# A helical minibinder against a bacterial TusA family sulfurtransferase

The target is a bacterial sulfurtransferase of the TusA family.

Target sequence: MAARHRLDLRGIACPLSWAKAKMALAELAPRELLEVVLDDPRGARDLPRAAEAEGHQVVTHDGGDGRWVIVIEN

Starting binder: DDELIDYFEAMLFKYISKIVDLLLKAKKKKKKKEVLKKISKIIAKMEEEYEKAIRRARKTHSKGAIKRVERKFERTFRQLKELVREALD

A model of the two together, with the target as the first chain:
């Protein structure tokens, strides 16, 4: 089972949220998971697109309370 | 709804991605000073393009819309500069 690392980016807007996520991904081993927590709807839309454009597999979970959890495989 | 914010996000996204790529290279190769010079040039270009775009937007958008863009992206610039400083410390 791949290790899962959490990064809380609530209060951080796109595109800075992607910058922080990308730096965190660089610290992970291959196939490890980065779990990103966002409260920015624009970031929840755009961060998965940016990660996919760089070759990552991504799953987005809408918490329904203004929060999103985005899981990115390194 | 926020076509203006979409425009500025797209414009800035490419610069921020490039800056992060350079930061990651610098950590590997420990060439801090050389990379900081490159990043500083990219930030200056980004801010120049932003300022030109915001001047144009003021001609065609409400003051409220402009204020939202300015608040968001000037905060982004400050946080980005801090991120760069910390990464190269």
């Amino acid at each position: 089972m791949a290790a899962r690392h959490r990064l809380d980016l609530r209060g951080i807007a796109c595109p800075l949220s992607w910058a922080k996520a990308k730096m965190a991904l660089a610290e992970l081993a291959p196939r490890e998971l980065l779990e990103v927590v966002l409260d920015d709807p624009r970031g929840a839309r755009d961060l998965p697109r940016a990660a996919e454009a760089e070759g990552h597999q991504v799953v987005t979970h809408d918490g329904g309370d203004g929060r999103w959890v985005i899981v990115i495989e390194n | 709804d926020d076509e203006l914010i979409d425009y500025f996000e797209a414009m800035l996204f490419k610069y921020i991605s490039k800056i992060v790529d350079l930061l990651l290279k610098a950590k590997k190769k420990k060439k801090k000073k050389e990379v900081l010079k490159k990043i500083s040039k990219i930030i200056a270009k980004m801010e120049e393009e932003y300022e030109k775009a915001i001047r144009r937007a003021r001609k065609t958008h409400s003051k409220g819309a402009i204020k939202r863009v300015e608040r968001k992206f000037e905060r982004t610039f400050r946080q980005l500069k801090e991120l760069v400083r910390e990464a190269l410390d």

All structures and binding effects described here are computed, and none is measured.

The starting binder lays its first helix across the target. At one end, binder D6 and E9 form salt bridges with target R42 and R45. In the middle, binder F13, I16, V20, L23 and L24 cover a largely nonpolar surface comprising target P15, W18, A19, M23 and A26. Alongside, binder S17 hydrogen-bonds to target W18, and binder D21 and K27 pair with target K22 and E27, respectively. The third helix reaches target G11, L16 and M23.

Replacements are always in the binder. Each variant is built on, and compared with, the best design so far, called the incumbent.

## D2F/F73Y

Binder D2 grazes target R42, while F73, in the third helix, has no persistent target contact. The pair is predicted to be tolerated, without displacing the incumbent. F2 likewise only grazes R42 and Y73 makes no lasting contact, so both positions appear peripheral.

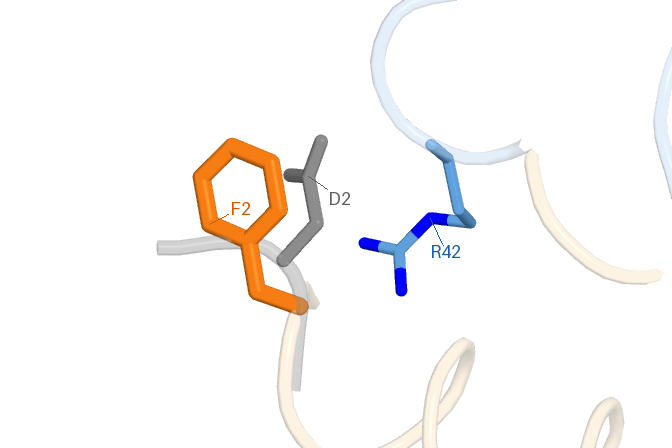
D2F near target R42, with the old side chain gray, the new one orange and the target's residues blue. The close-ups each come from a single predicted structure, whose polar contacts are dashed; the text counts only contacts that most of the models share.

## V20L/L83Y

Binder V20 rests on target A19 and K22, and binder L83 on target M23. This variant comes out behind in the prediction. L20 trades A19 for M23, Y83 adds target K20, and the pose shifts. Despite a new hydrogen bond to the target's G11 backbone, binder D6 loses R45, D21 loses K22 and F13 loses A50. One or both larger side chains may push the first helix out of place.

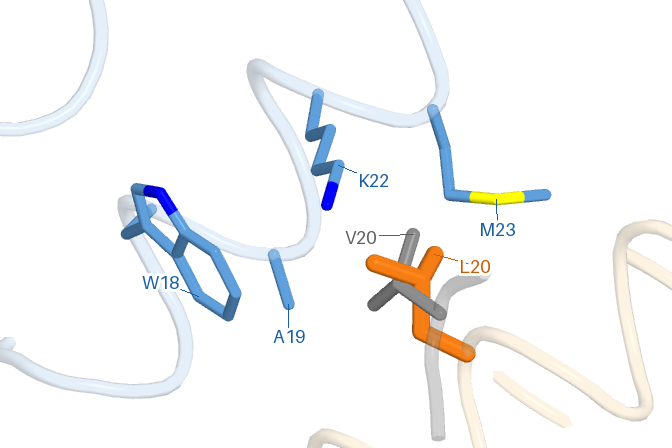
V20L with target W18, A19, K22 and M23.

## F13M/R75K

Binder F13 lies against target P15, W18 and A50, and R75 hydrogen-bonds to the backbone of target G11. The calculation favors the variant, which becomes the incumbent. M13 keeps P15 and W18 and exchanges A50 for C14 and D46, while K75 has no stable contact. Flexible methionine may follow this surface better than a rigid ring, though the two replacements cannot be separated.

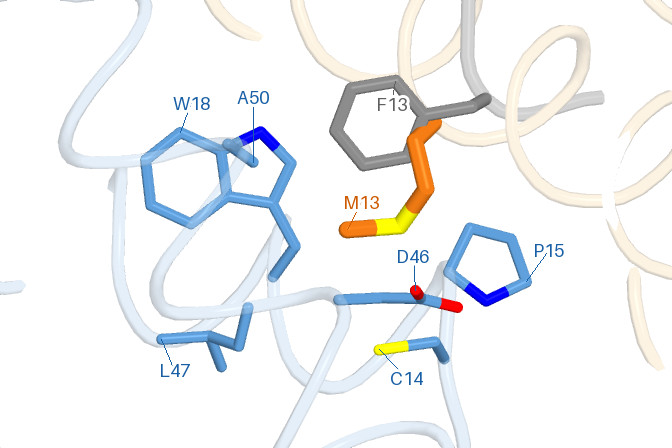
F13M among target C14, P15, W18, D46 and A50.

## L24V/K32Q

Binder L24 covers target M23 and A26, and K32, in the second helix, also meets M23. The pair is disfavored by the calculation. Both new residues keep those partners, and minor contacts appear elsewhere, but binder V20 loses M23. Valine, shorter and less suited to a helix than leucine, may cover this patch less well.

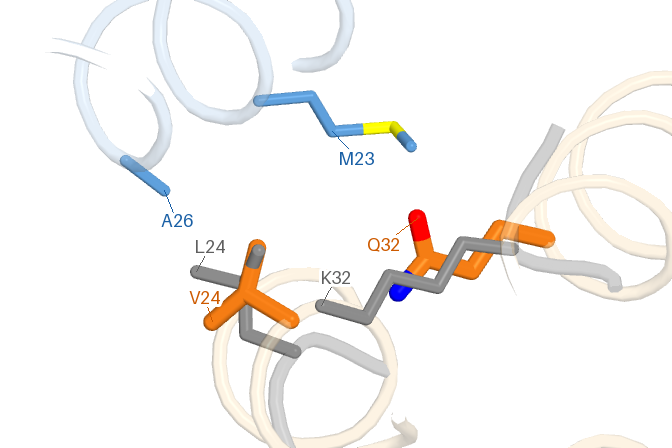
L24V/K32Q beside target M23 and A26.

## D6I/I16L/S17D/V20I

In the incumbent, binder D6 pairs with target R42 and R45, I16 touches P15, W18 and A19, S17 hydrogen-bonds to W18 and E54, and V20 touches A19, K22 and M23. The combination is predicted to be severely damaging, and yields no reliable binding geometry. Removing the charge that faces two arginines is a plausible cause, as is placing an acid near target E54.

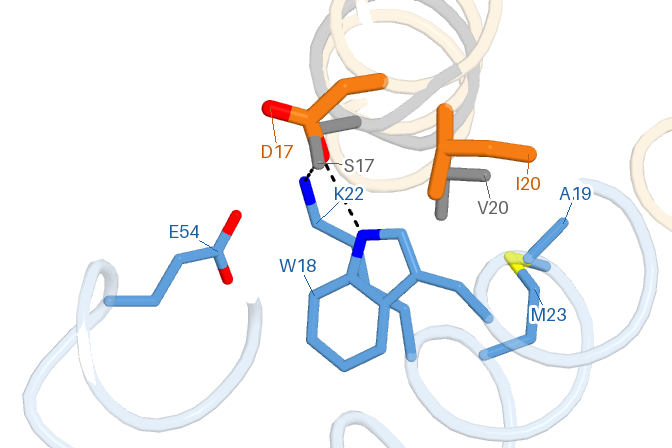
S17D and V20I with target W18, A19, K22, M23 and E54.

## V20I/S40E

Binder V20 sits over target A19, K22 and M23, and S40, in the second helix, touches target L16. The variant comes out ahead in the prediction and is carried forward. I20 keeps all three partners, while E40 retains L16 and adds a salt bridge to target K20. Binder I5 also gains target R42, and L36 gains M23. Isoleucine adds a carbon while preserving valine's branching, so fuller packing and the new charge pair may both contribute.

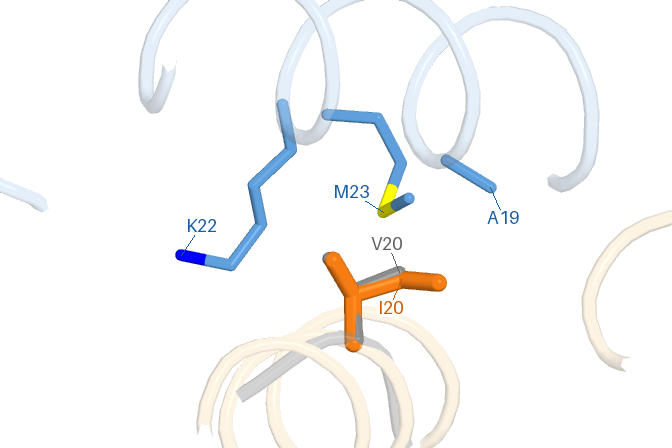
V20I over target A19, K22 and M23.

## D6E/I16F/L24S/E40I

Binder D6 and E40 hold salt bridges, to the target's arginine pair and K20 respectively. I16 lies on target P15, W18 and A19, and L24 on M23 and A26. The calculation strongly disfavors this set and cannot place the binder with confidence. A ring at position 16 could crowd the interface, serine offers little nonpolar surface, and isoleucine cannot pair with K20, but no single cause is established.

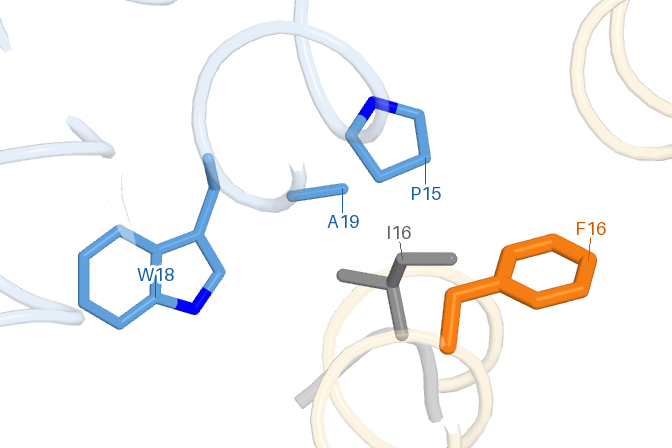
I16F with target P15, W18 and A19.

## M13A/L24M

Binder M13 reaches target C14, P15, W18 and D46, while L24 covers M23 and A26. The prediction puts this variant far behind. M24 keeps leucine's partners, but A13 only brushes W18 and A50. The likelier cause is the space left at position 13, which a methyl group cannot fill.

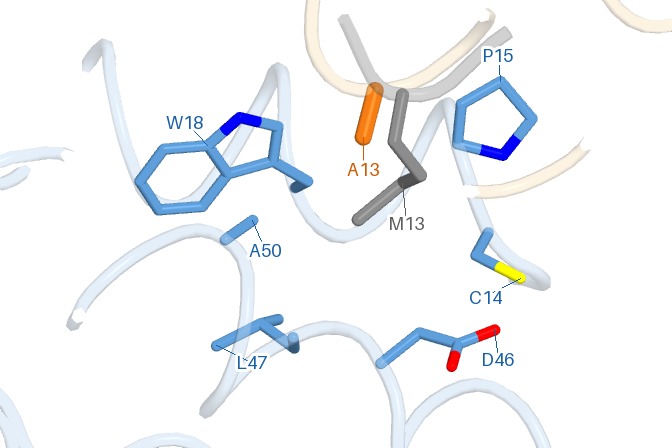
M13A among target C14, P15, W18, D46 and A50.

## I16L/L23V/L36F/E40P

Binder I16 contacts target P15, W18 and A19, binder L23 and L36 both meet target M23, and E40 engages target L16 and K20. Together the replacements are predicted to be damaging. The new leucine keeps only P15, and the other three positions lose their hold on the target. Added salt bridges to the target's arginines apparently cannot offset the lost packing, and proline may also distort the second helix.

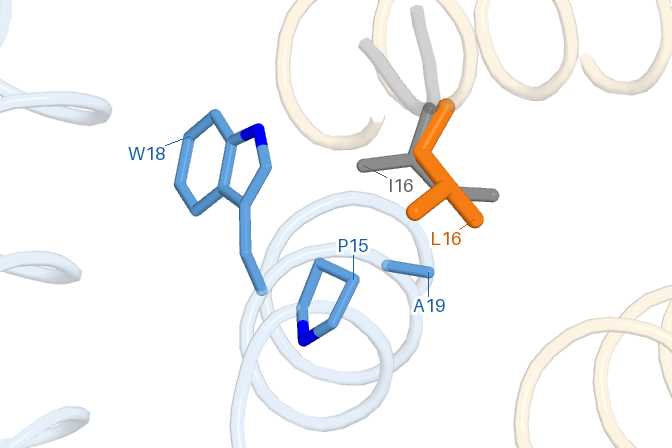
I16L with target P15, W18 and A19.

## S17T/D21T

Binder S17 hydrogen-bonds to target W18 and E54. D21 pairs with target K22 but also lies near the like charge of E54. The variant comes out level in the prediction, and the incumbent stays. T17 preserves the bond to W18 and rests against E54, whereas T21 only skims K22 and E54. Losing an attraction and a repulsion together may leave little net change.

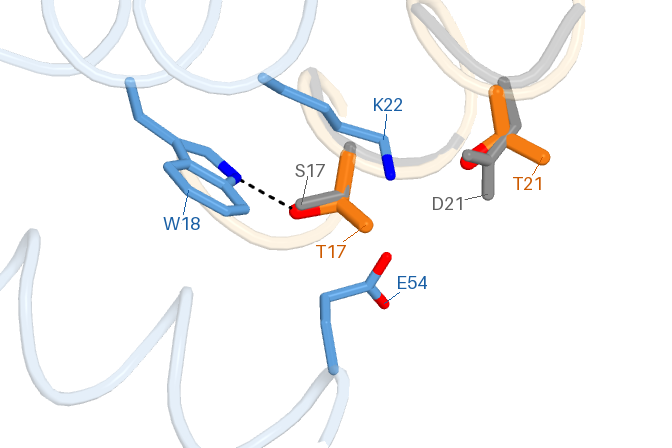
S17T/D21T beside target W18, K22 and E54.

## D6Y/S17H

Binder D6 bridges target R42 and R45, and S17 bonds to W18 and E54. These replacements are heavily disfavored by the calculation, which finds no dependable pose. Tyrosine removes the negative charge, and histidine may be too bulky for a site occupied by a small hydroxyl residue. Either could be responsible.

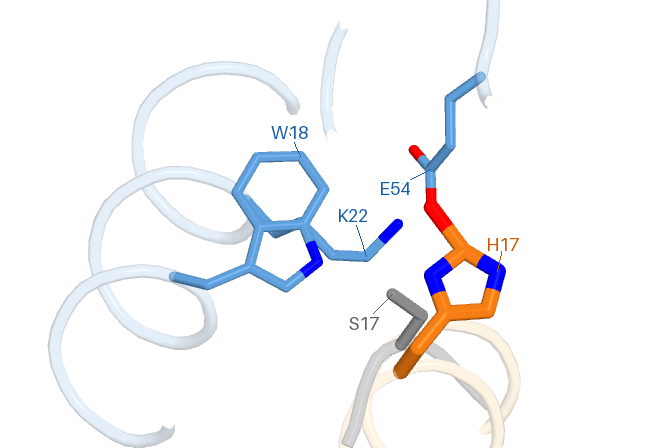
S17H with target W18, K22 and E54.

## M13F/E40S

Binder M13 contacts target C14, P15, W18 and D46, and E40 contacts target L16 and K20. Restoring both starting residues leaves the design behind in the prediction. F13 keeps methionine's partners and adds A50, but binder I16 loses W18, and S40 lacks the salt bridge. The result fits a preference for methionine, glutamate or both, and shows that touching more residues need not help.

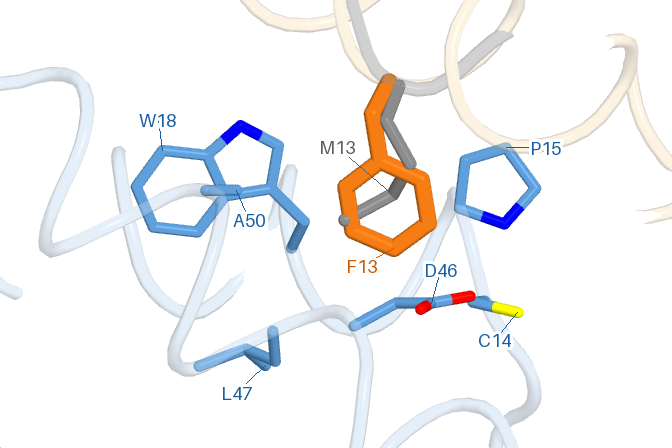
M13F among target C14, P15, W18, D46 and A50.

## I5V/I20S

Binder I5 leans on target R42, and I20 spans target A19, K22 and M23. The smaller pair is predicted to be very damaging. V5 no longer holds R42, and S20 keeps only K22. Binder I16 also loses W18, and L36 loses M23. A small polar residue at position 20 probably leaves the center of the nonpolar patch poorly covered.

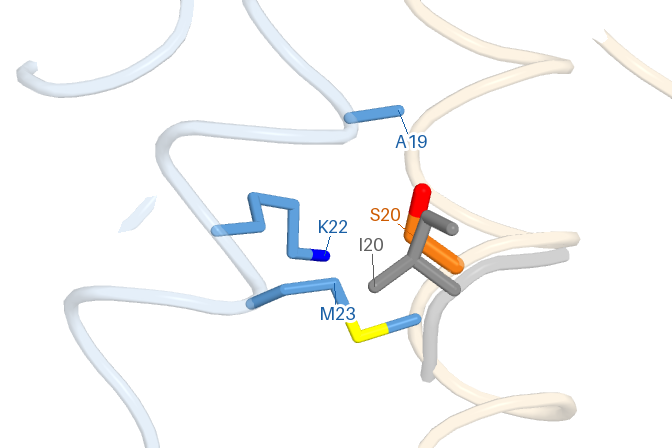
I20S over target A19, K22 and M23.

## L12Q/S17T/E34R/A44R

Binder L12 touches target P15, and S17 bonds to W18 and E54. E34 and A44, in the second helix, have no lasting target contact. The set is predicted to be advantageous and becomes the incumbent. Q12 keeps P15, T17 bonds to W18 alone, R34 stays clear of the target, and R44 grazes target I12 and L16. Binder I16 loses W18. These contacts do not explain the gain.

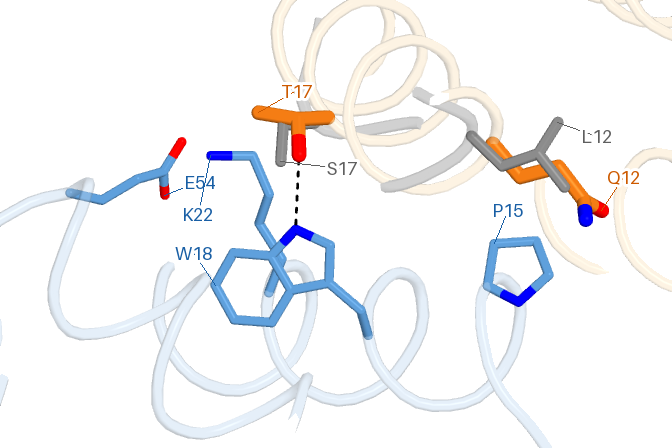
S17T and L12Q with target P15, W18, K22 and E54.

## I5E/Q12P/Y15L/D21S

Binder I5 lies against target R42, Q12 touches P15, D21 pairs with K22, and Y15 has no regular target contact. The variant falls far behind in the prediction. Yet E5 forms a salt bridge with R42, P12 still meets P15, S21 hydrogen-bonds to K22, and binder L15 remains out of contact. The cause may lie within the binder, since proline lacks the backbone NH needed in the middle of a helix.

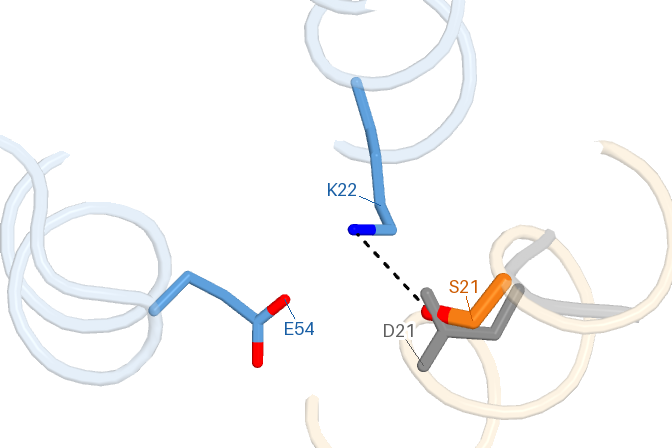
D21S beside target K22 and E54.

## D6S/E9L/L24F/E40D

Binder D6 pairs with target R42 and R45, and E9 with R42, though near the like charge of target D46. L24 covers target M23 and A26, and E40 engages L16 and K20. The calculation disfavors this variant by a wide margin. S6 offers only a hydrogen bond to R42, L9 lies against C14, P15 and R42, F24 extends to E27, and D40 loses both partners. Binder K32 and L36 also leave M23. New polar contacts elsewhere apparently do not compensate for the lost salt bridges and packing.

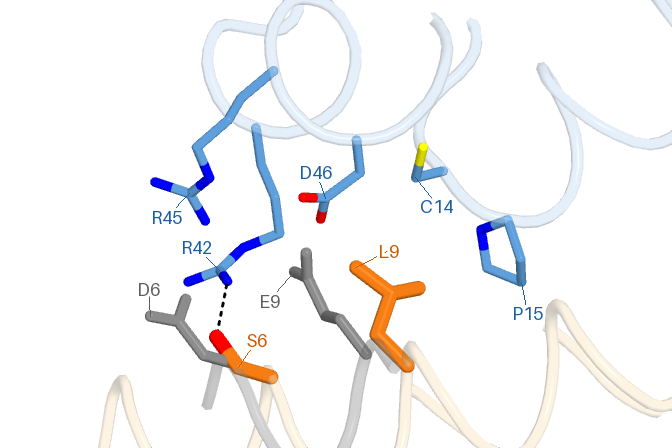
E9L and D6S with target C14, P15, R42, R45 and D46.

## D21T/L36N

Binder D21 pairs with target K22 near E54, and L36 rests on target M23. The pair comes out behind in the prediction. T21 makes only glancing contacts and N36 none that persist, while binder K32 loses M23 and K29 loses its salt bridge to target E27. Because D21T was tolerated alongside S17T, the likelier cause is L36N, which may loosen the second helix from the target.

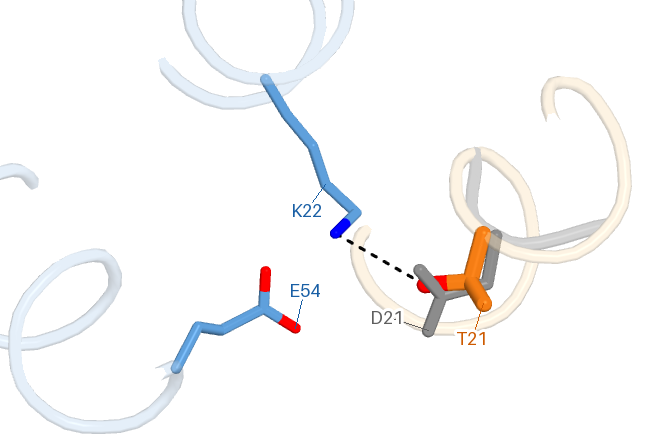
D21T beside target K22 and E54.

## E9L/Q12L/L24M/K32M

Binder E9 pairs with target R42, Q12 touches P15, L24 covers M23 and A26, and K32 meets M23. This more hydrophobic set is predicted to be highly damaging. L9 touches C14 and R42 without a charge pair, L12 keeps P15, M24 extends to E27, and M32 loses contact. Binder L23, K29 and I43 lose target M23, E27 and L16, respectively. Nonpolar surface seems a poor substitute for charge here, although E9L and L24M each appeared in an earlier losing variant and neither is isolated.

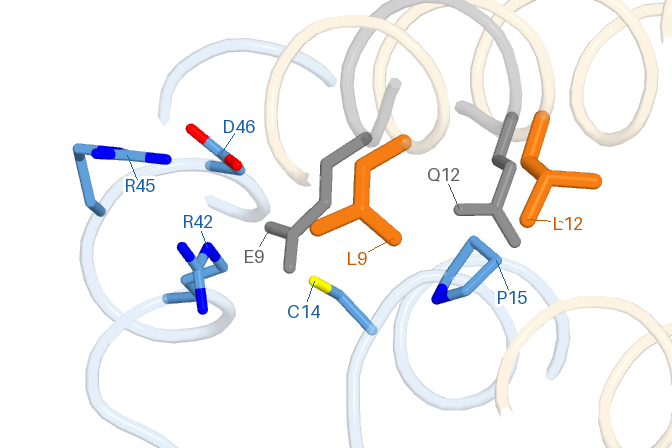
E9L and Q12L with target C14, P15, R42, R45 and D46.

## The final design and what the target asks of a binder

The best design carries L12Q/F13M/S17T/V20I/E34R/S40E/A44R/R75K. It comes out far ahead of the start in the prediction, with a confidently modelled interface.

Final binder: DDELIDYFEAMQMKYITKIIDLLLKAKKKKKKKRVLKKIEKIIRKMEEEYEKAIRRARKTHSKGAIKRVERKFEKTFRQLKELVREALD

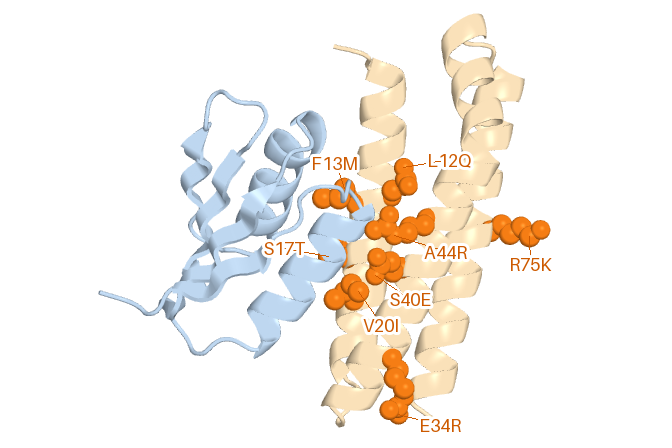
The whole final complex, with the target pale blue, the binder pale orange and side chains that differ from the start shown as orange spheres.

Since replacements always came in groups, preferences at single positions are inferences. The predictions favor a well-fitted nonpolar core: binder M13 against target C14, P15 and W18, I16 on P15 and A19, and I20 across A19, K22 and M23. Binder L23, L24 and L36, together with K32, surround target M23, while I43 meets target P15 and L16.

Around this core, they favor acids facing the target's basic residues, with binder D6 at R42 and R45, E9 at R42, and E40 at K20. Every variant that replaces one of these fares worse, even those that keep the charge, so reach probably matters too. Binder position 17 suits a small hydroxyl residue, serine or threonine, beside target W18. The salt bridge from binder D21 to target K22 appears dispensable.

The predictions argue against small residues at binder positions 13 and 20, an acid or a ring at 17, departures from I16, L24 and L36, proline within the contacting helices, and trading the acids that face the arginines for hydrophobic side chains.